# Reshaping a minibinder against an AraC/XylS-type helix-turn-helix domain

The surface covered by this binder was mostly helical, with exposed aromatic and aliphatic side chains bordered by polar and charged ones. It belonged to an HTH araC/xylS-type domain-containing protein from Acidobacteriota.

Target sequence: MHERVANPWTVENMAASAGMSRSAFALRFKELLGETPLGYLTNWQMHTATGLLREDNRKLFEVARSVGYDSDAAFSKAFKRVLGMAPKAYRRSVAEAPGS

Starting minibinder, 93 residues: SPSEKQVKEFAKIVKKLGLTKEDIDEVVKMEKEEYAGEEVDPKEVKEAKKKAKKMSLEERASYLSNFATKNPGDPTLFKDFLETVLKIQEANQ

Co-folded model of the target and the binder:
Amino acid sequence: MHERVANPWTVENMAASAGMSRSAFALRFKELLGETPLGYLTNWQMHTATGLLREDNRKLFEVARSVGYDSDAAFSKAFKRVLGMAPKAYRRSVAEAPGS
Amino acid sequence: SPSEKQVKEFAKIVKKLGLTKEDIDEVVKMEKEEYAGEEVDPKEVKEAKKKAKKMSLEERASYLSNFATKNPGDPTLFKDFLETVLKIQEANQ
């Protein structure tokens, strides 16, 4: 069984090879930041929300408004998509984790 | 507001990376592939586009970013968001 083999199609090599008339921006963004531009923005919003969920006892609606959502349901769906759990479950998990 | 701060910081990143009008279609294609089958409320998308056109560019960018992240399965809101960011940057040159 072969170990990992050096691939001439590395991320840098793929970007250079693909950079002619194709969008270099989209590829560069994903390579440098690890996510698509929309994914990056969404993840940033949700990670900001995790900070608010940990440091404040605000209602979920207020946290949602703070990161630009005007409904609890929409915020909860986006948060679950990014973090893998609902915001209420997340808040509960971090409140219980520190050896309560 | 955290939403406005996040849009401003995102705009700085895309400016440093050199987003152009020509890049937007390829970004939208990447987002369409990434989020194929994900959440879309078609009525909300239509209403958000209509409402956004009545806003200043800075208000529009913040508004569109929120509705784009809520509706990732339809990348046209994110397309409108990126176009708005470019218009803001062109106005500031």

All structures and changes in binding described here were computed, not measured. Each candidate was made from the working design, meaning the best design up to that point, and compared with it. Replacements always refer to the binder.

## Leu17→Phe + Phe78→Trp

Leu17, in helix 1, lay against target Phe25 and Phe29 and made a backbone hydrogen bond to target Arg28. Binder Phe78, in helix 5, covered target Pro37, Leu38 and Leu41.

With both enlarged, the binder was predicted to fall far short of the starting design, which was retained. No reliable bound arrangement emerged. Crowding at either site was a possible cause.

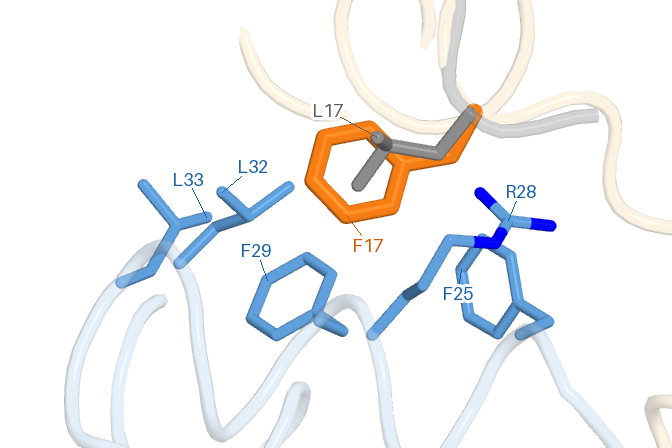
Leu17→Phe overlaid on the earlier design's pose, with the old side chain gray, the new one orange, and target residues including Phe25, Arg28 and Phe29 blue. Each close-up shows one of several predicted models, with close polar atoms joined by dashes; the text goes by what most predictions agree on, which may be fewer bonds.

## Leu19→Ile + Pro72→Met

Both positions lay in loops: Leu19 rested on target Phe25, while Pro72 grazed target Leu38.

Against the working design, the computed result was far worse, and the pair was dropped. The binder could not be placed with confidence, so no contacts showed whether altered branching or the loss of proline's rigidity mattered.

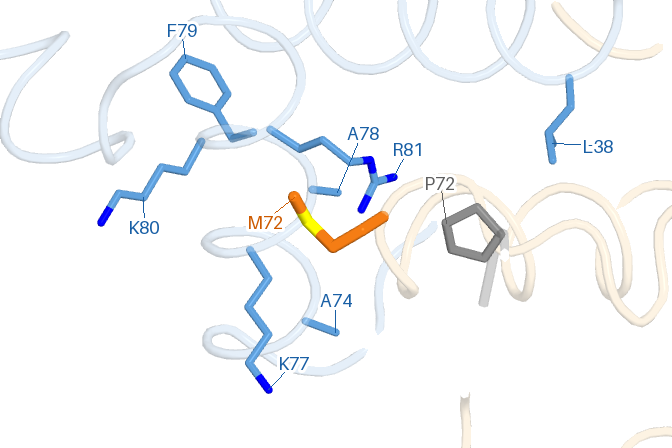
Pro72→Met overlaid on the earlier design's pose, near target Leu38, Lys77 and Arg81.

## Pro2→Asn + Val14→Ala

In helix 1, Pro2 touched target Ser66 and Val14 touched target Phe25.

Introducing both replacements gave tighter predicted binding, and this became the working design. Asn2 hydrogen-bonded to target Trp44 and Thr48, and the smaller Ala14 still reached target Phe25. Either the new bonds or an easier fit against the ring could have helped.

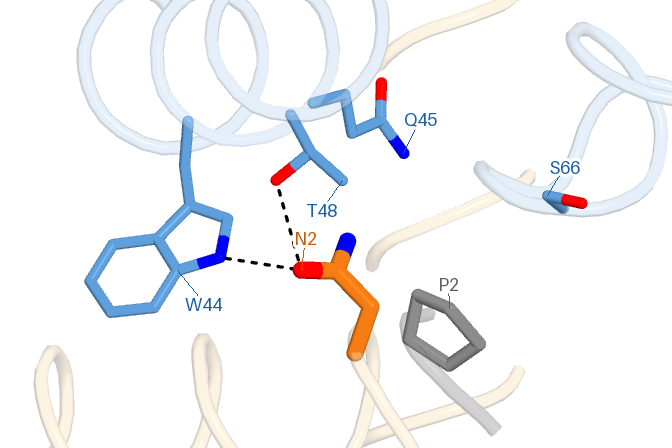
Pro2→Asn beside target Trp44, Gln45, Thr48 and Ser66.

## Ser65→Val

Ser65, in helix 4, only brushed target Leu41 and Gln45.

The valine candidate outperformed the working design in modelled binding and took its place. Val65 packed against target Leu41, while binder Gln6 gained hydrogen bonds to that leucine's backbone and to target Gln45. A nonpolar side chain probably suited the exposed leucine better than a hydroxyl did.

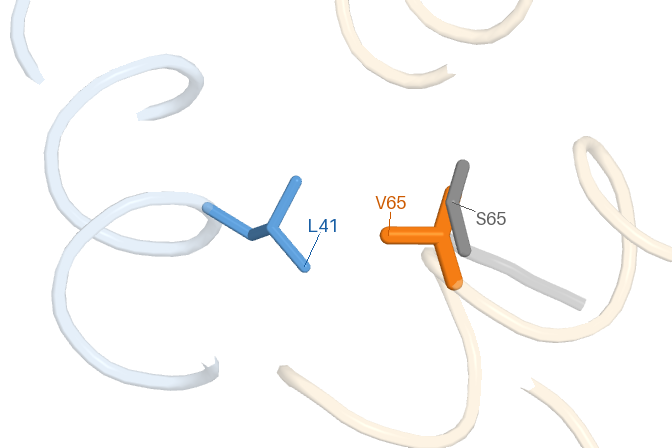
Ser65→Val beside target Leu41.

## Glu26→His

Glu26, in helix 2, had no consistent target contact in the working design.

The computed comparison came out worse for histidine, so glutamate stayed. His26 skimmed target Ser23, and binder Asp23 lost its hydrogen bond to that serine, while binder Tyr35 gained one to the backbone of target Gly39. This exchange did not clearly explain the decline.

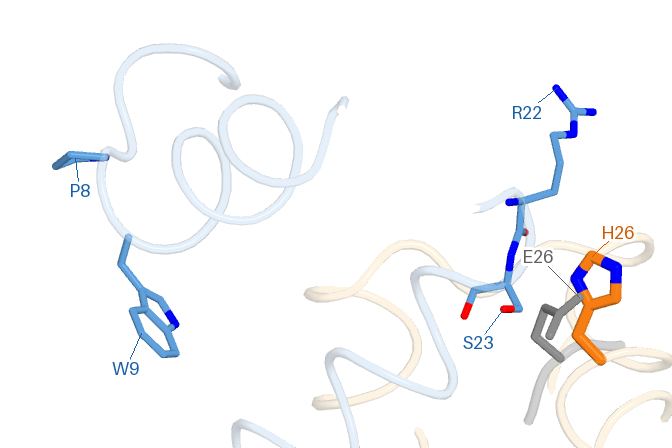
Glu26→His with target Pro8, Trp9, Arg22 and Ser23.

## Glu9→Gln + Glu38→Gln

Glu9, in helix 1, leaned on target Trp44. The binder's loop residue Glu38 formed salt bridges with target Lys77 and Arg81.

When both charges were removed, predicted binding held about steady, and the pair was not adopted. Gln9 kept the tryptophan contact, whereas Gln38 scarcely reached target Arg81. The salt bridges apparently contributed little, as is common for ion pairs exposed to water.

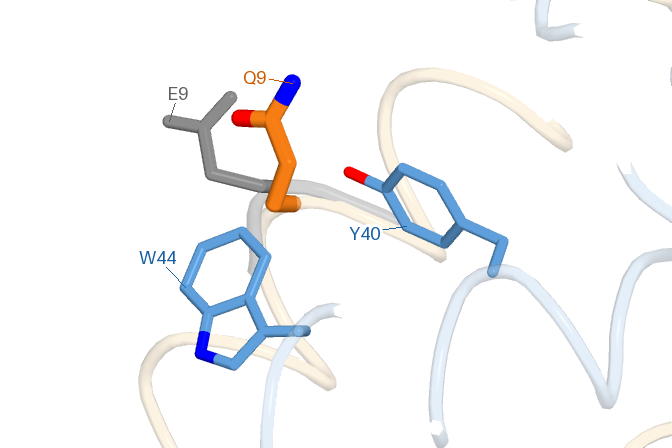
Glu9→Gln beside target Tyr40 and Trp44.

## Lys5→Glu

Lys5, in helix 1, made only glancing contact with target Trp44.

The charge-reversed binder roughly matched the working design in predicted binding and was set aside. Glu5 settled against the tryptophan without evident benefit. Binder Asp23 again lost its bond to target Ser23, suggesting that this bond mattered little.

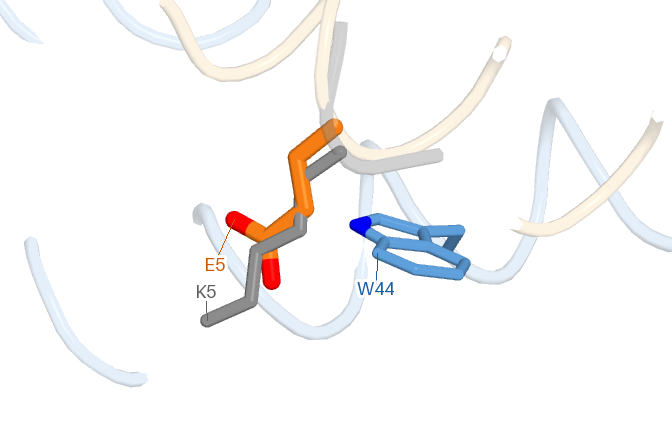
Lys5→Glu beside target Trp44.

## Leu19→Val + Asp23→Val

Loop residue Leu19 and helix 2 residue Asp23 both touched target Phe25, and the aspartate also hydrogen-bonded to target Ser23.

Relative to the working design, the double valine was computed to be far worse and was discarded. It had no dependable placement. Both candidates with a β-branched residue at binder position 19 had fared badly, hinting that leucine's shape mattered, though neither isolated it.

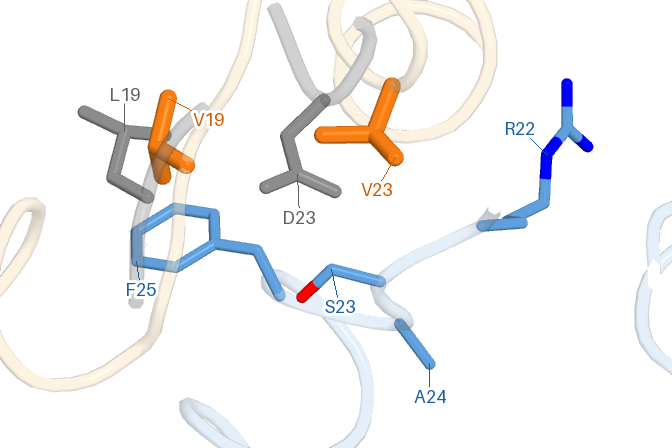
Leu19→Val + Asp23→Val near target Arg22, Ser23, Ala24 and Phe25.

## Val65→Ala + Asn66→Leu

In helix 4, Val65 covered target Leu41, while Asn66 hydrogen-bonded to target Gln45 and touched target Gly68.

Making these replacements loosened predicted binding, so neither was kept. Ala65 hardly reached target Leu41, and Leu66 retained the glycine contact without the hydrogen bond. Binder Lys70 also lost touch with target Ala74. Reduced packing, the missing bond or both may have been responsible.

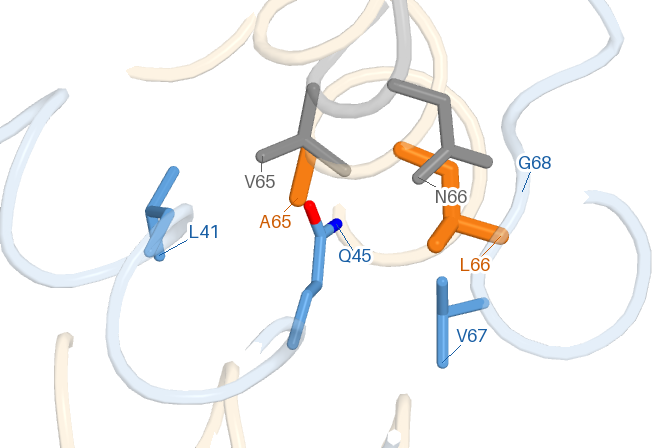
Val65→Ala + Asn66→Leu with target Leu41, Gln45, Val67 and Gly68.

## Met30→Glu + Glu44→Asp

Met30, in helix 2, lay on target Ala26 and Thr36. Binder Glu44, in helix 3, sat near the like charge of target Asp70.

This candidate was predicted to bind about as well as the working design, which stayed. Glu30 kept only the threonine contact, and Asp44 remained near the same negative charge. Methionine's extra packing seemed dispensable.

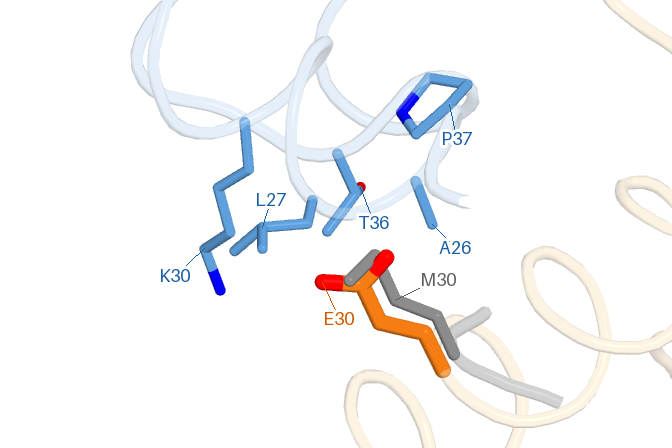
Met30→Glu near target Ala26, Lys30 and Thr36.

## Lys5→Glu + Phe67→Glu

Lys5 lightly touched target Trp44, while Phe67, in helix 4, had no stable partner on the target.

With both glutamates introduced, predicted binding tightened, and this became the working design. Glu5 rested on target Trp44, Glu67 lay near target Asp70, and binder Phe10 lost contact with target Tyr40. Because Lys5→Glu alone had been neutral, the gain probably came from Phe67→Glu or the combination. The contacts did not explain it, since neighbouring acids should repel.

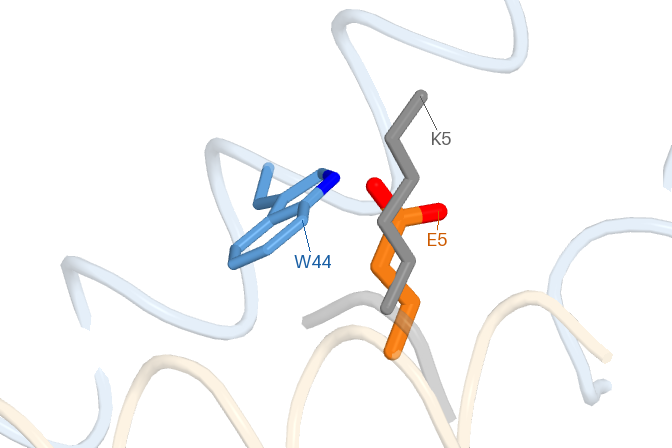
Lys5→Glu next to target Trp44.

## Ala68→Glu

Ala68, in helix 4, just reached target Leu38.

The binder carrying glutamate underperformed the working design in modelled binding and was dropped. Yet Glu68 packed against target Leu38, binder Tyr35 bonded to the backbone of target Gly39, and binder Glu39 paired with target Lys77. The cost of holding a charge against leucine may have outweighed these additions.

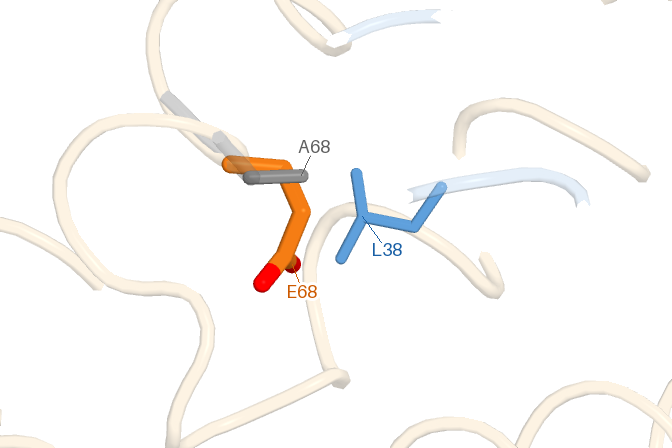
Ala68→Glu beside target Leu38.

## Phe10→Val + Glu31→Val

Phe10, in helix 1, nestled among target Phe29, Pro37 and Leu41. Binder Glu31, in helix 2, hydrogen-bonded to target Thr36 and the backbone of target Leu38.

Compared with the working design, the prediction was far worse, and the pair was rejected. No trustworthy complex emerged. Valine offers neither a ring's bulk nor a carboxylate's hydrogen bonds, so either loss could have removed an anchor.

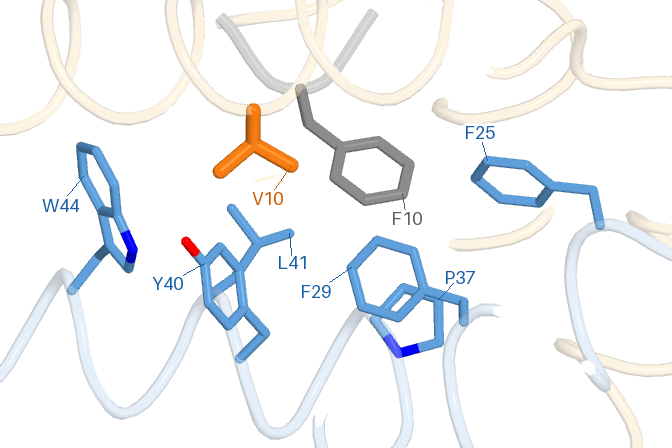
Phe10→Val among target Phe29, Pro37, Tyr40 and Leu41.

## Glu34→Gln + Thr69→Gln

Glu34, in helix 2, touched target Thr36. Binder Thr69, in helix 4, fitted against target Thr42 and hydrogen-bonded to target Gln45 and Tyr69.

Introducing two glutamines made predicted binding much looser, and neither was retained. Gln34 kept its contact, but Gln69 traded threonine's bonds for a backbone bond to target Arg81, lying on target Leu41 and Thr42. Binder Val65, Asn66 and Glu38 lost interactions with target Leu41, Gln45 and Lys77, respectively. The longer Gln69 may have disturbed helix 4, although it was not tried alone.

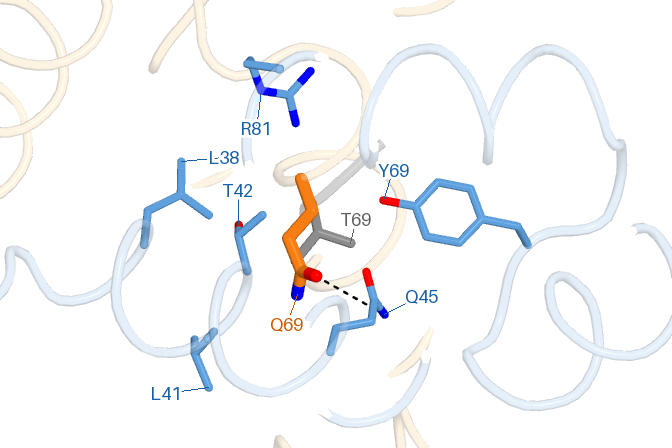
Thr69→Gln with target Leu41, Thr42, Gln45, Tyr69 and Arg81.

## Asn2→Ala + Phe81→Asp

By this stage, Asn2 only skirted the surface around target Trp44 and Thr48. Binder Phe81, in helix 5, covered target Leu41.

This candidate trailed the working design by a wide margin in predicted binding and was discarded. Its position on the target was uncertain. Putting a charge into a hydrophobic contact seemed the likelier cause, but the two effects were not separated.

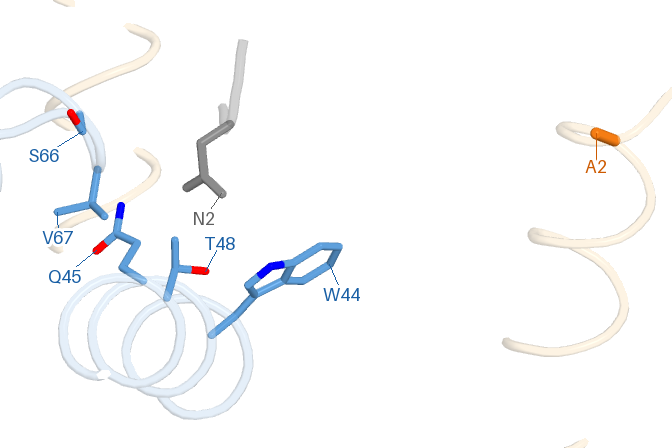
Asn2→Ala overlaid on the earlier design's pose, near target Trp44, Thr48 and Ser66.

## Glu31→Ile + Phe78→Ile

Glu31 hydrogen-bonded to target Thr36 and Leu38, while Phe78 spanned target Pro37, Leu38 and Leu41.

Set against the working design, the pair was computed to be worse and was not kept. Each isoleucine touched only target Leu38. Binder Glu34 gained a bond to target Thr36, and binder Glu38 lost its bridge to target Arg81. Hydrophobicity alone apparently could not replace the original bonds and reach.

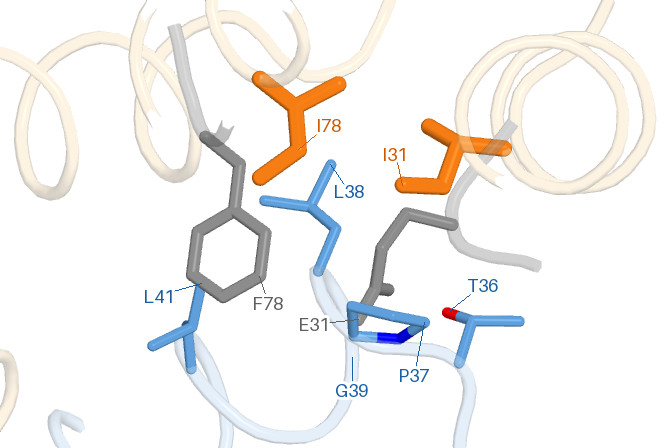
Glu31→Ile + Phe78→Ile with target Thr36, Pro37, Leu38 and Leu41.

## Glu9→Met + Glu38→Asp

Glu9 lay along target Trp44, and Glu38 paired with target Lys77 and Arg81.

With these replacements in place, predicted binding stayed about level, and the working design was unchanged. Met9 preserved the packing and Asp38 both salt bridges, again suggesting tolerant positions.

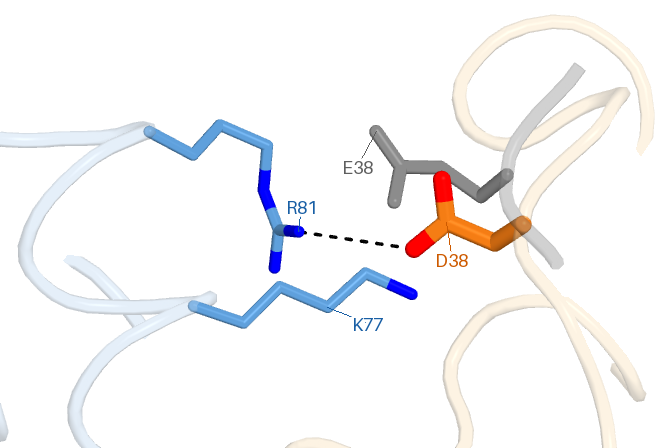
Glu38→Asp beside target Lys77 and Arg81.

## Lys70→Val

Lys70, in helix 4, lay against target Tyr69 and Ala74 and formed a salt bridge with target Asp70.

The valine candidate was predicted to bind less well than the working design and was dropped. Val70 touched target Ala74 and Lys77 but gave up the tyrosine contact and the salt bridge. Lysine's length and charge probably both suited this site.

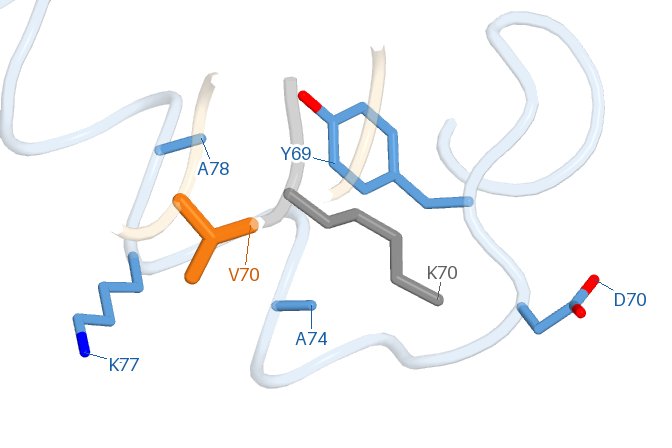
Lys70→Val with target Tyr69, Asp70, Ala74 and Lys77.

## The resulting design

The best design carried Pro2→Asn + Lys5→Glu + Val14→Ala + Ser65→Val + Phe67→Glu. It was predicted to bind far better than the start, with a confidently modelled interface.

Its sequence: SNSEEQVKEFAKIAKKLGLTKEDIDEVVKMEKEEYAGEEVDPKEVKEAKKKAKKMSLEERASYLVNEATKNPGDPTLFKDFLETVLKIQEANQ

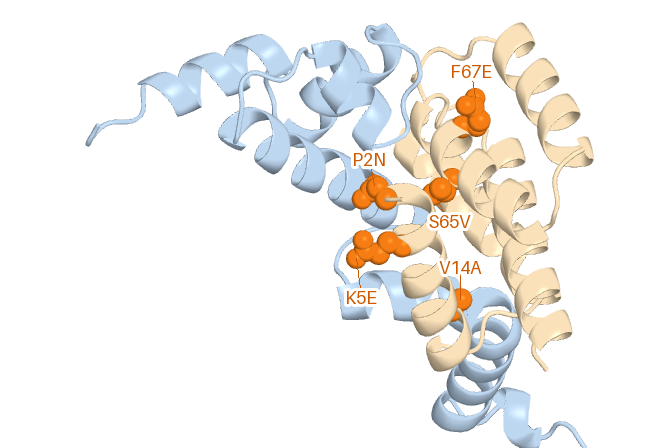
The whole complex, with the target pale blue, the binder pale orange, and side chains that differ from the start as orange spheres.

## What this target wants from a binder

The predictions favored well-fitted hydrophobic cover over target Phe25, Phe29, Pro37, Leu38 and Leu41. The binder supplied it with phenylalanines at 10, 78 and 81, leucines at 17 and 19, and valine at 65. Of these, only Val65 was supported by a single replacement; the others were inferred from contacts and paired changes.

Around that patch, they favored specific polar partners: binder Glu31 for target Thr36 and the backbone of target Leu38, compact Asn66 and Thr69 for target Gln45, and long, positive Lys70 for target Tyr69 and Asp70. Binder positions 5, 9, 30 and 38 tolerated the alternatives tried.

Candidates fared worse in the predictions when they resized the hydrophobic anchors, removed the central hydrogen bonds, or added an acidic side chain at binder position 68 or 81, beside the target's leucines. Extra contacts alone did not ensure better predicted binding.